Mutational analysis of a minibinder against trafficking protein particle complex subunit 2

The target is trafficking protein particle complex subunit 2 from Galdieria, with the sequence: MAITFVIVSPQDQLLYEATFPPVSQTDETAHLREFILFASLDILEQVVWSTRDFYLKAIDRFNDQIIYGLVTASSVRLLLVSDGKSEEAVKNFLQEAYELYVKLALNPFFEPCKPILSTSFHERIQKLGKKYFV

The starting minibinder has the sequence: QSYRRELLIGLIEILEAAADDDDPLLNNTIRELQGLAVLLEQAESRPEQRRVFREVRRVLERYFDEVWRRAEDGDDDDDRRRRRRRRRRRDD

Here is the predicted structure of the unmutated complex.
């Protein structure tokens, strides 16, 4: 079971990436999952017009992997690909990850549209993944 | 939109490292992806860039579907290899 989670700027730049469980940076499967998530952005744009909710549910599928999305009011996208977790667990993870992102973005030193390098944010995301995906 | 290009170039490099002359499926896939990388470089708008990435996804889905199919045939291949035999040469 492998999960990749990303936060993507309105300009389609990667702001943050995490995997559950954590994998090496050279993992070919992790690179493919990240590519799949970026390929789903075109579909996400279409789905946004069909709902008022930030959480978009499952937006795409690649083989046995399901892509989920959440879009913020500022058009930041939270994306997750999973191959077996329940949709309820994914929804709860994405909603709480969104809350963590909002708290980070309220920091006066936060730089929007730049990679998120906060180790505190990363630790909280990892704990959140353990909460919902273990 | 340099991150999409970096992702595609990195994917091509990973596949090239795995490639050899004995795998025409992988080699053809690499050639298709290289052509899409050229199109990605020429894309002037985010919608164009996203469309190129959708085509990359289709190429990859085709490749991995065939790899999975070959893994199923590989189980049959193991049966045939067991029957076909190993080297009968004694040697040396």
């Amino acid at each position: 079971m492998a999960i990749t989670f990303v936060i993507v700027s309105p300009q389609d730049q990667l702001l943050y990436e995490a995997t559950f469980p954590p994998v090496s940076q050279t993992d070919e499967t992790a690179h493919l999952r990240e590519f799949i998530l970026f390929a789903s952005l075109d579909i996400l744009e279409q789905v946004v017009w069909s709902t008022r909710d930030f959480y978009l549910k499952a937006i795409d599928r690649f083989n046995d992997q399901i892509i989920y999305g959440l879009v913020t009011a500022s058009s930041v996208r939270l994306l997750l690909v999973s191959d077996g977790k329940s949709e309820e667990a994914v929804k709860n993870f994405l909603q709480e990850a969104y809350e963590l992102y909002v708290k980070l973005a309220l920091n006066p030193f936060f730089e929007p549209c730049k990679p998120i390098l906060s180790t505190s944010f990363h630790e909280r995301i990892q704990k959140l993944g353990k909460k919902y995906f273990v | 939109q340099s991150y999409r290009r970096e992702l595609l170039i990195g994917l091509i490099e990973i596949l090239e490292a795995a490639a050899d002359d004995d795998d025409p499926l992988l080699n053809n896939t690499i050639r298709e992806l290289q052509g899409l990388a050229v199109l990605l470089e020429q894309a002037e708008s985010r919608p164009e860039q996203r469309r190129v990435f959708r085509e990359v996804r289709r190429v990859l889905e085709r490749y991995f579907d065939e790899v999975w199919r070959r893994a199923e045939d590989g189980d049959d291949d193991d049966d045939r290899r067991r029957r076909r035999r190993r080297r009968r040469r004694r040697d040396d």

All structures and effects on binding described here are computed, not measured.

The first candidate, with tyrosine in place of Leu60 in the binder's third helix, is predicted to be a comparable hit to the starting design. Neither can be placed on the target with confidence, so there are no contacts to compare, and the starting design remains the current lead.

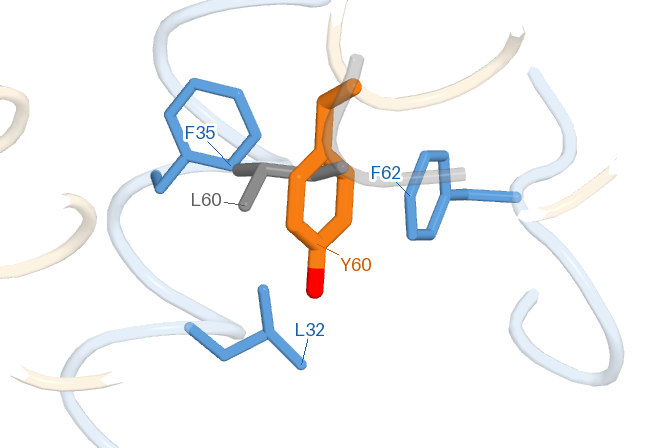
Tyrosine (orange) in place of binder Leu60 (gray), with target Leu32, Phe35 and Phe62 (blue). Throughout, dashed lines are the polar contacts of just the one model drawn; the text follows the consensus of the predictions, so the two can differ.

According to the prediction, the variant with leucine in place of Ile14, in the first helix, binds much as the current lead does. Exchanging these hydrophobic isomers leaves the binding mode undefined, and the mutation is not kept.

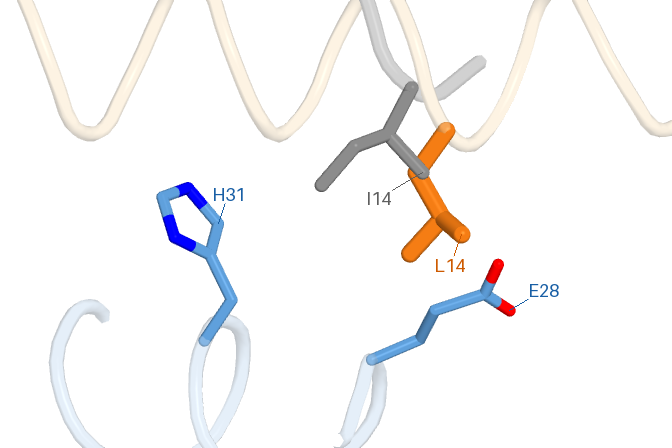
Leucine in place of binder Ile14, with target Glu28 and His31.

When valine is modeled in place of Leu60, the complex is essentially unaffected. A smaller side chain settles the binder's position no better than the larger tyrosine, so leucine stays.

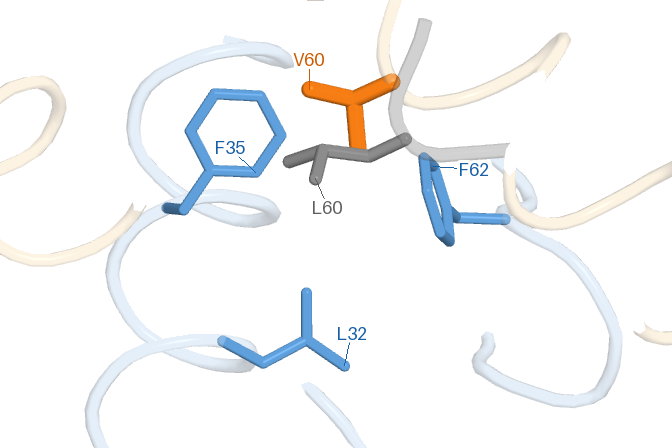
Valine in place of binder Leu60, with target Leu32, Phe35 and Phe62.

A binder with arginine in place of Tyr3, in the first helix, is expected to be a comparable hit to the current lead. The added charge yields no reliable docking arrangement and is set aside.

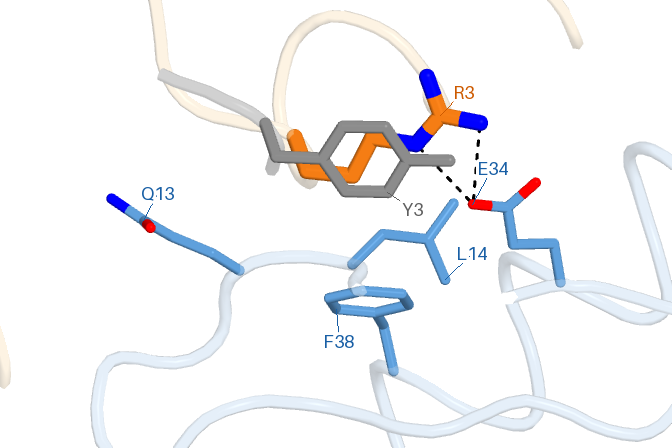
Arginine in place of binder Tyr3, with target Gln13, Leu14, Glu34 and Phe38.

The variant with asparagine in place of Arg50, in the third helix, is predicted to bind about as well as the current lead. Asn50 does rest against target Asp42, but this brings no clear advantage, and arginine is retained.

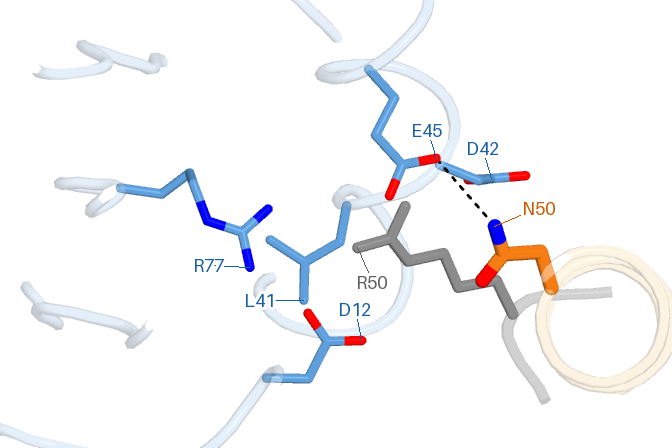
Asparagine in place of binder Arg50, with target Asp12, Asp42, Glu45 and Arg77.

When leucine is modeled in place of Arg46, also in the third helix, the complex is greatly stabilized. The binder now takes a defined position, with Leu46 lying against Gln11 and Asp12 in a target loop. A compact nonpolar side chain may fit this loop better than a long, strongly hydrated one, despite the nearby acid. This candidate becomes the current lead.

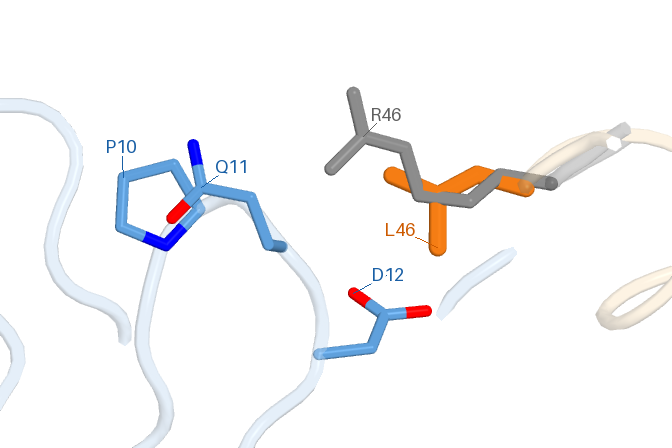
Leucine in place of binder Arg46, with target Pro10, Gln11 and Asp12.

With asparagine in place of Tyr3, the binder is a weaker predicted hit than the current lead. Tyrosine contacts target Leu14 and Phe38 and hydrogen bonds to Glu34, whereas asparagine, apparently too short, keeps only Phe38. The first helix also loses hydrogen bonds from Arg4 to the target's Phe38 backbone and from the Leu11 backbone to target His31, which no longer meets binder Ile14. Tyrosine stays.

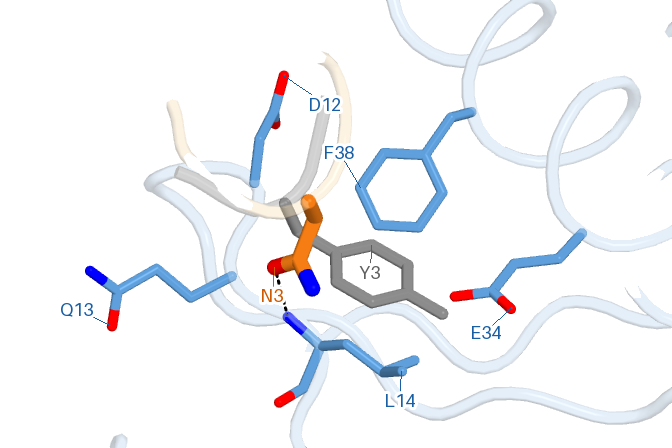
Asparagine in place of binder Tyr3, with target Leu14, Glu34 and Phe38.

According to the prediction, a candidate with tyrosine in place of Arg4 and valine in place of Leu7 binds worse than the current lead. Tyr4 still contacts target Asp12 and Phe38, but trades the Asp12 salt bridge for a hydrogen bond and gives up the bond to the Phe38 backbone. Val7 keeps target Glu34 and exchanges Phe38 for Phe35, which binder Leu11 now also touches. Both positions lose their backbone bonds to target His31. Either mutation could be responsible, and neither is kept.

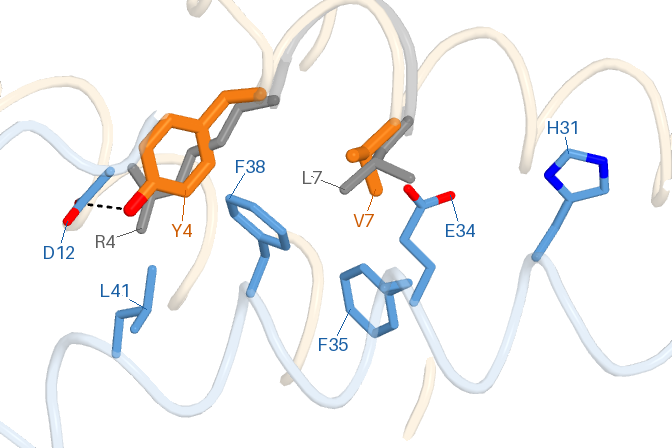
Tyrosine and valine in place of binder Arg4 and Leu7, with target Asp12, His31, Glu34, Phe35 and Phe38.

When arginine is modeled in place of Tyr3, now alongside Leu46, the complex is about as stable as before. Arginine preserves the packing against target Leu14 and Phe38 and forms salt bridges with Glu17 and Glu34, while binder Leu7 gains target Phe35. Taken with the asparagine result, this suggests that reach and a polar tip matter more here than an aromatic ring. The current lead is unchanged.

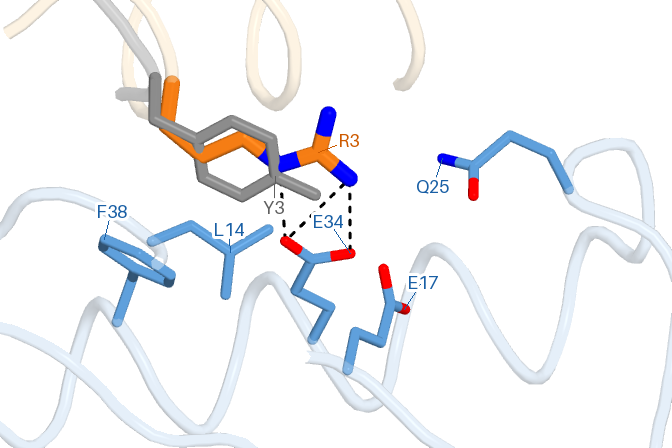
Arginine in place of binder Tyr3, with target Leu14, Glu17, Glu34 and Phe38.

A binder with proline in place of Gly10 and methionine in place of Phe64 is computed to be a comparable hit. Gly10 only grazes target His31, and proline makes no lasting contact. Met64 keeps target Phe62 and adds Leu32. Meanwhile binder Arg4 and Leu11 lose their hydrogen bonds and Ile14 leaves target Glu28, perhaps because proline distorts the first helix. Gains and losses may cancel, and the pair is not carried forward.

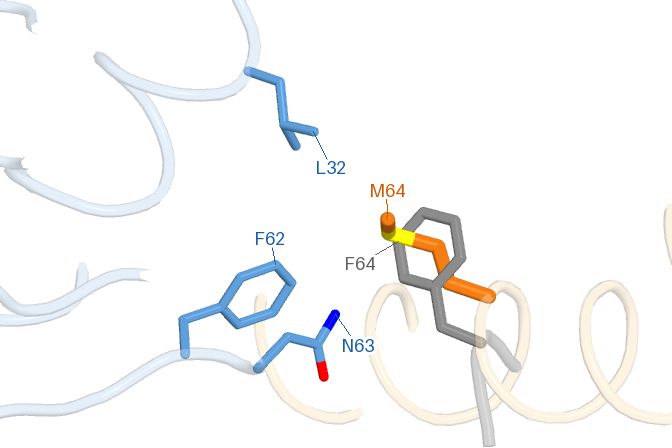
Methionine in place of binder Phe64, with target Leu32, Phe62 and Asn63.

The variant with alanine in place of Val56, in the third helix, is predicted to bind far better than the current lead. Both side chains touch target Phe35, but with alanine present, binder Leu7 and Leu11 reach that ring too. The smaller residue probably lets Phe35 settle between the first and third helices. This candidate becomes the current lead.

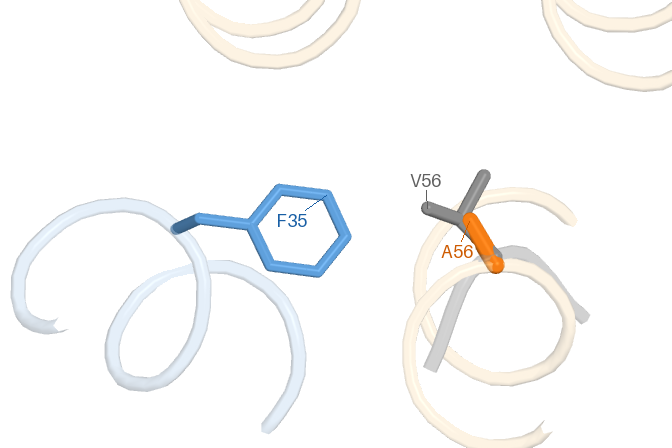
Alanine in place of binder Val56, with target Phe35.

When valine alone is modeled in place of Leu7, the complex is destabilized. The shorter, beta-branched residue keeps target Glu34 and Phe35 but loses Phe38, and the backbone bonds from binder positions 7 and 11 to target His31 disappear. Binder Ile14 and Arg50 also lose packing. New contacts from binder Tyr3 to target Glu17 and from binder Leu11 to target Leu32 evidently do not compensate, so leucine stays.

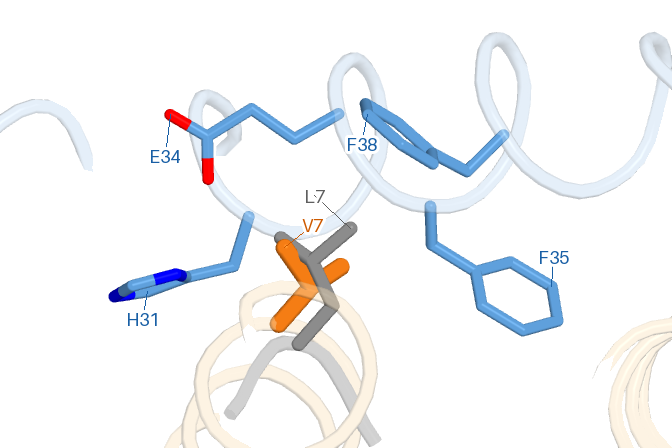
Valine in place of binder Leu7, with target His31, Glu34, Phe35 and Phe38.

With glutamine in place of Arg50 and arginine in place of Leu60, the binder is a far weaker predicted hit, and its placement becomes uncertain. In the current lead, Arg50 forms salt bridges with target Asp12 and Glu45, and Leu60 lies against target Phe35 and Phe62. Removing those ion pairs or pushing a charge into an aromatic patch could each be costly, but their effects are not separated. Both mutations are discarded.

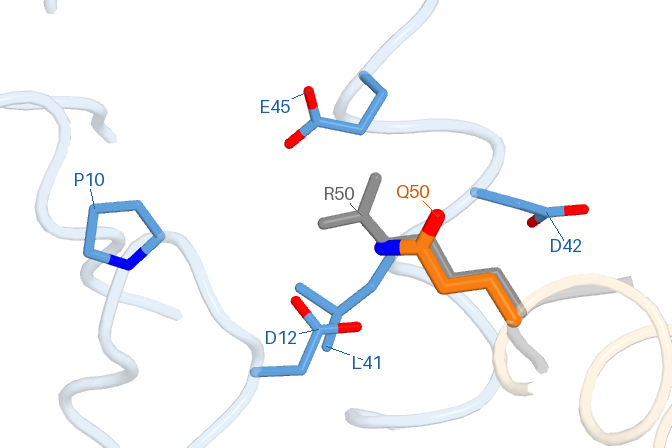
Glutamine in place of binder Arg50, overlaid on the earlier pose, with target Pro10, Asp12, Asp42 and Glu45.

According to the prediction, the variant with tyrosine in place of Arg54 and tryptophan in place of Arg88 binds better than the current lead. Tyr54 gives up salt bridges with target Asp42 and Asp60 and a bond to the Ala39 backbone, but packs against Ala39 as well as Asp42 and Ile43. Position 88, in the fourth helix, has no persistent contact before or after. Binder Arg50 gains a bond to the target's Pro10 backbone, while binder Arg4 loses its bond to Phe38. Better packing may outweigh the lost ion pairs, though neither mutation can be credited alone. Both enter the current lead.

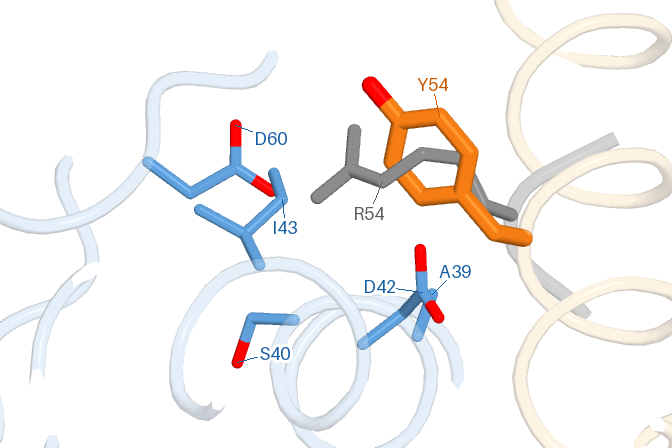
Tyrosine in place of binder Arg54, with target Ala39, Asp42, Ile43 and Asp60.

When valine is modeled in place of Leu7 in this background, the complex is strongly destabilized. Position 7 again loses target Phe38, and the backbone bonds to target His31 vanish, although binder Arg57 gains target Phe35. The recurring losses suggest that leucine's reach helps seat the first helix, but do not explain the larger penalty here. Leucine is retained.

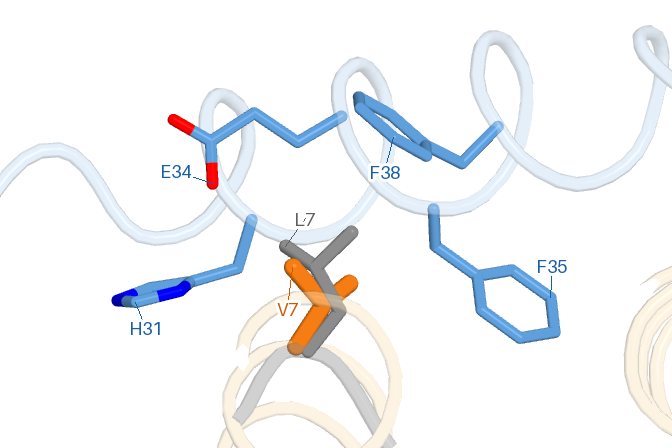
Valine in place of binder Leu7, with target His31, Glu34, Phe35 and Phe38.

A binder with tryptophan in place of Phe53 is expected to be a far weaker hit than the current lead. Phe53, in the third helix, nestles against target Phe35, Phe38 and Ala39, whereas the variant has no dependable binding mode. The indole is probably too bulky for this site, and phenylalanine stays.

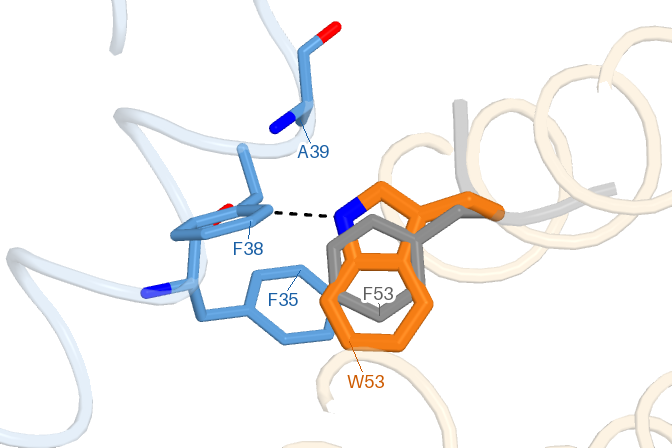
Tryptophan in place of binder Phe53, with target Phe35, Phe38 and Ala39.

The variant with phenylalanine in place of Arg85, in the fourth helix, is predicted to bind better than the current lead. Neither residue consistently touches the target, so the effect appears indirect. Binder Arg84 gains a salt bridge and Trp88 a hydrogen bond with target Glu28, while binder Arg57 reaches target Phe35. Removing a charge from this arginine-rich helix may help it settle against the target. The mutation is kept.

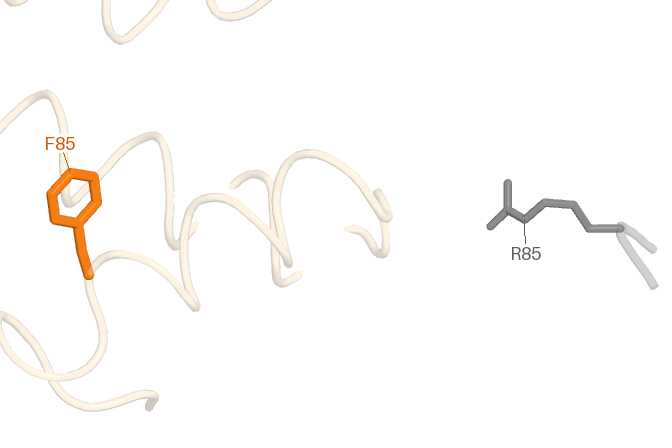
Phenylalanine in place of binder Arg85, with the earlier binder overlaid on the new pose and no target residue near enough to draw.

This last candidate is the best overall and is predicted to bind far better than the starting design. It carries Leu46, Tyr54, Ala56, Phe85 and Trp88, and has the sequence: QSYRRELLIGLIEILEAAADDDDPLLNNTIRELQGLAVLLEQAESLPEQRRVFYEARRVLERYFDEVWRRAEDGDDDDDRRRRRFRRWRRDD

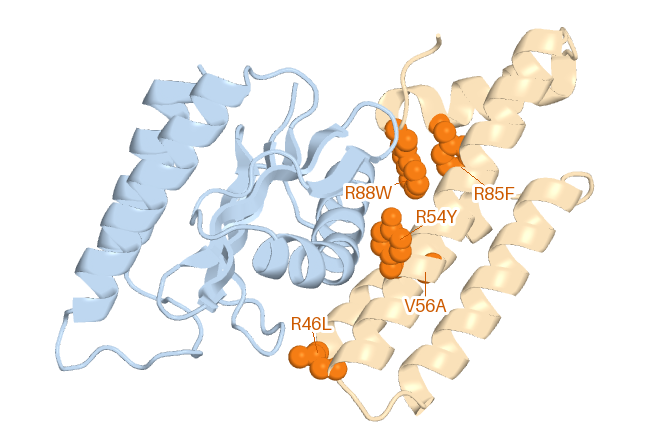
The final complex, with the target pale blue, the binder pale orange and the mutated side chains as orange spheres.

The predictions favor a binder that fits closely sized hydrophobic side chains around target Phe35 and Phe38: leucine at position 7, phenylalanine at 53 and a small alanine at 56, supported by Leu11 and Leu60. Binder Leu60 and Phe64 extend this patch to target Phe62, and the first helix's backbone bonds to target His31. At the edges, the models favor leucine at 46 and a long, polar-tipped residue at 3. They also favor tyrosine at 54 with tryptophan at 88, tested only together, and phenylalanine over arginine at 85.

Binder Arg4, Arg50, Arg57, Arg84, Arg87 and Arg90 pair with the target's surrounding acids, although their individual value is not established, and extra salt bridges do not guarantee better predicted binding. The predictions argue against shortening positions 3 or 7 and against enlarging 53 or 56. Less certainly, since these mutations occur in pairs, they also discourage placing a charge at 60 or removing the arginines at 4 and 50 from an established interface.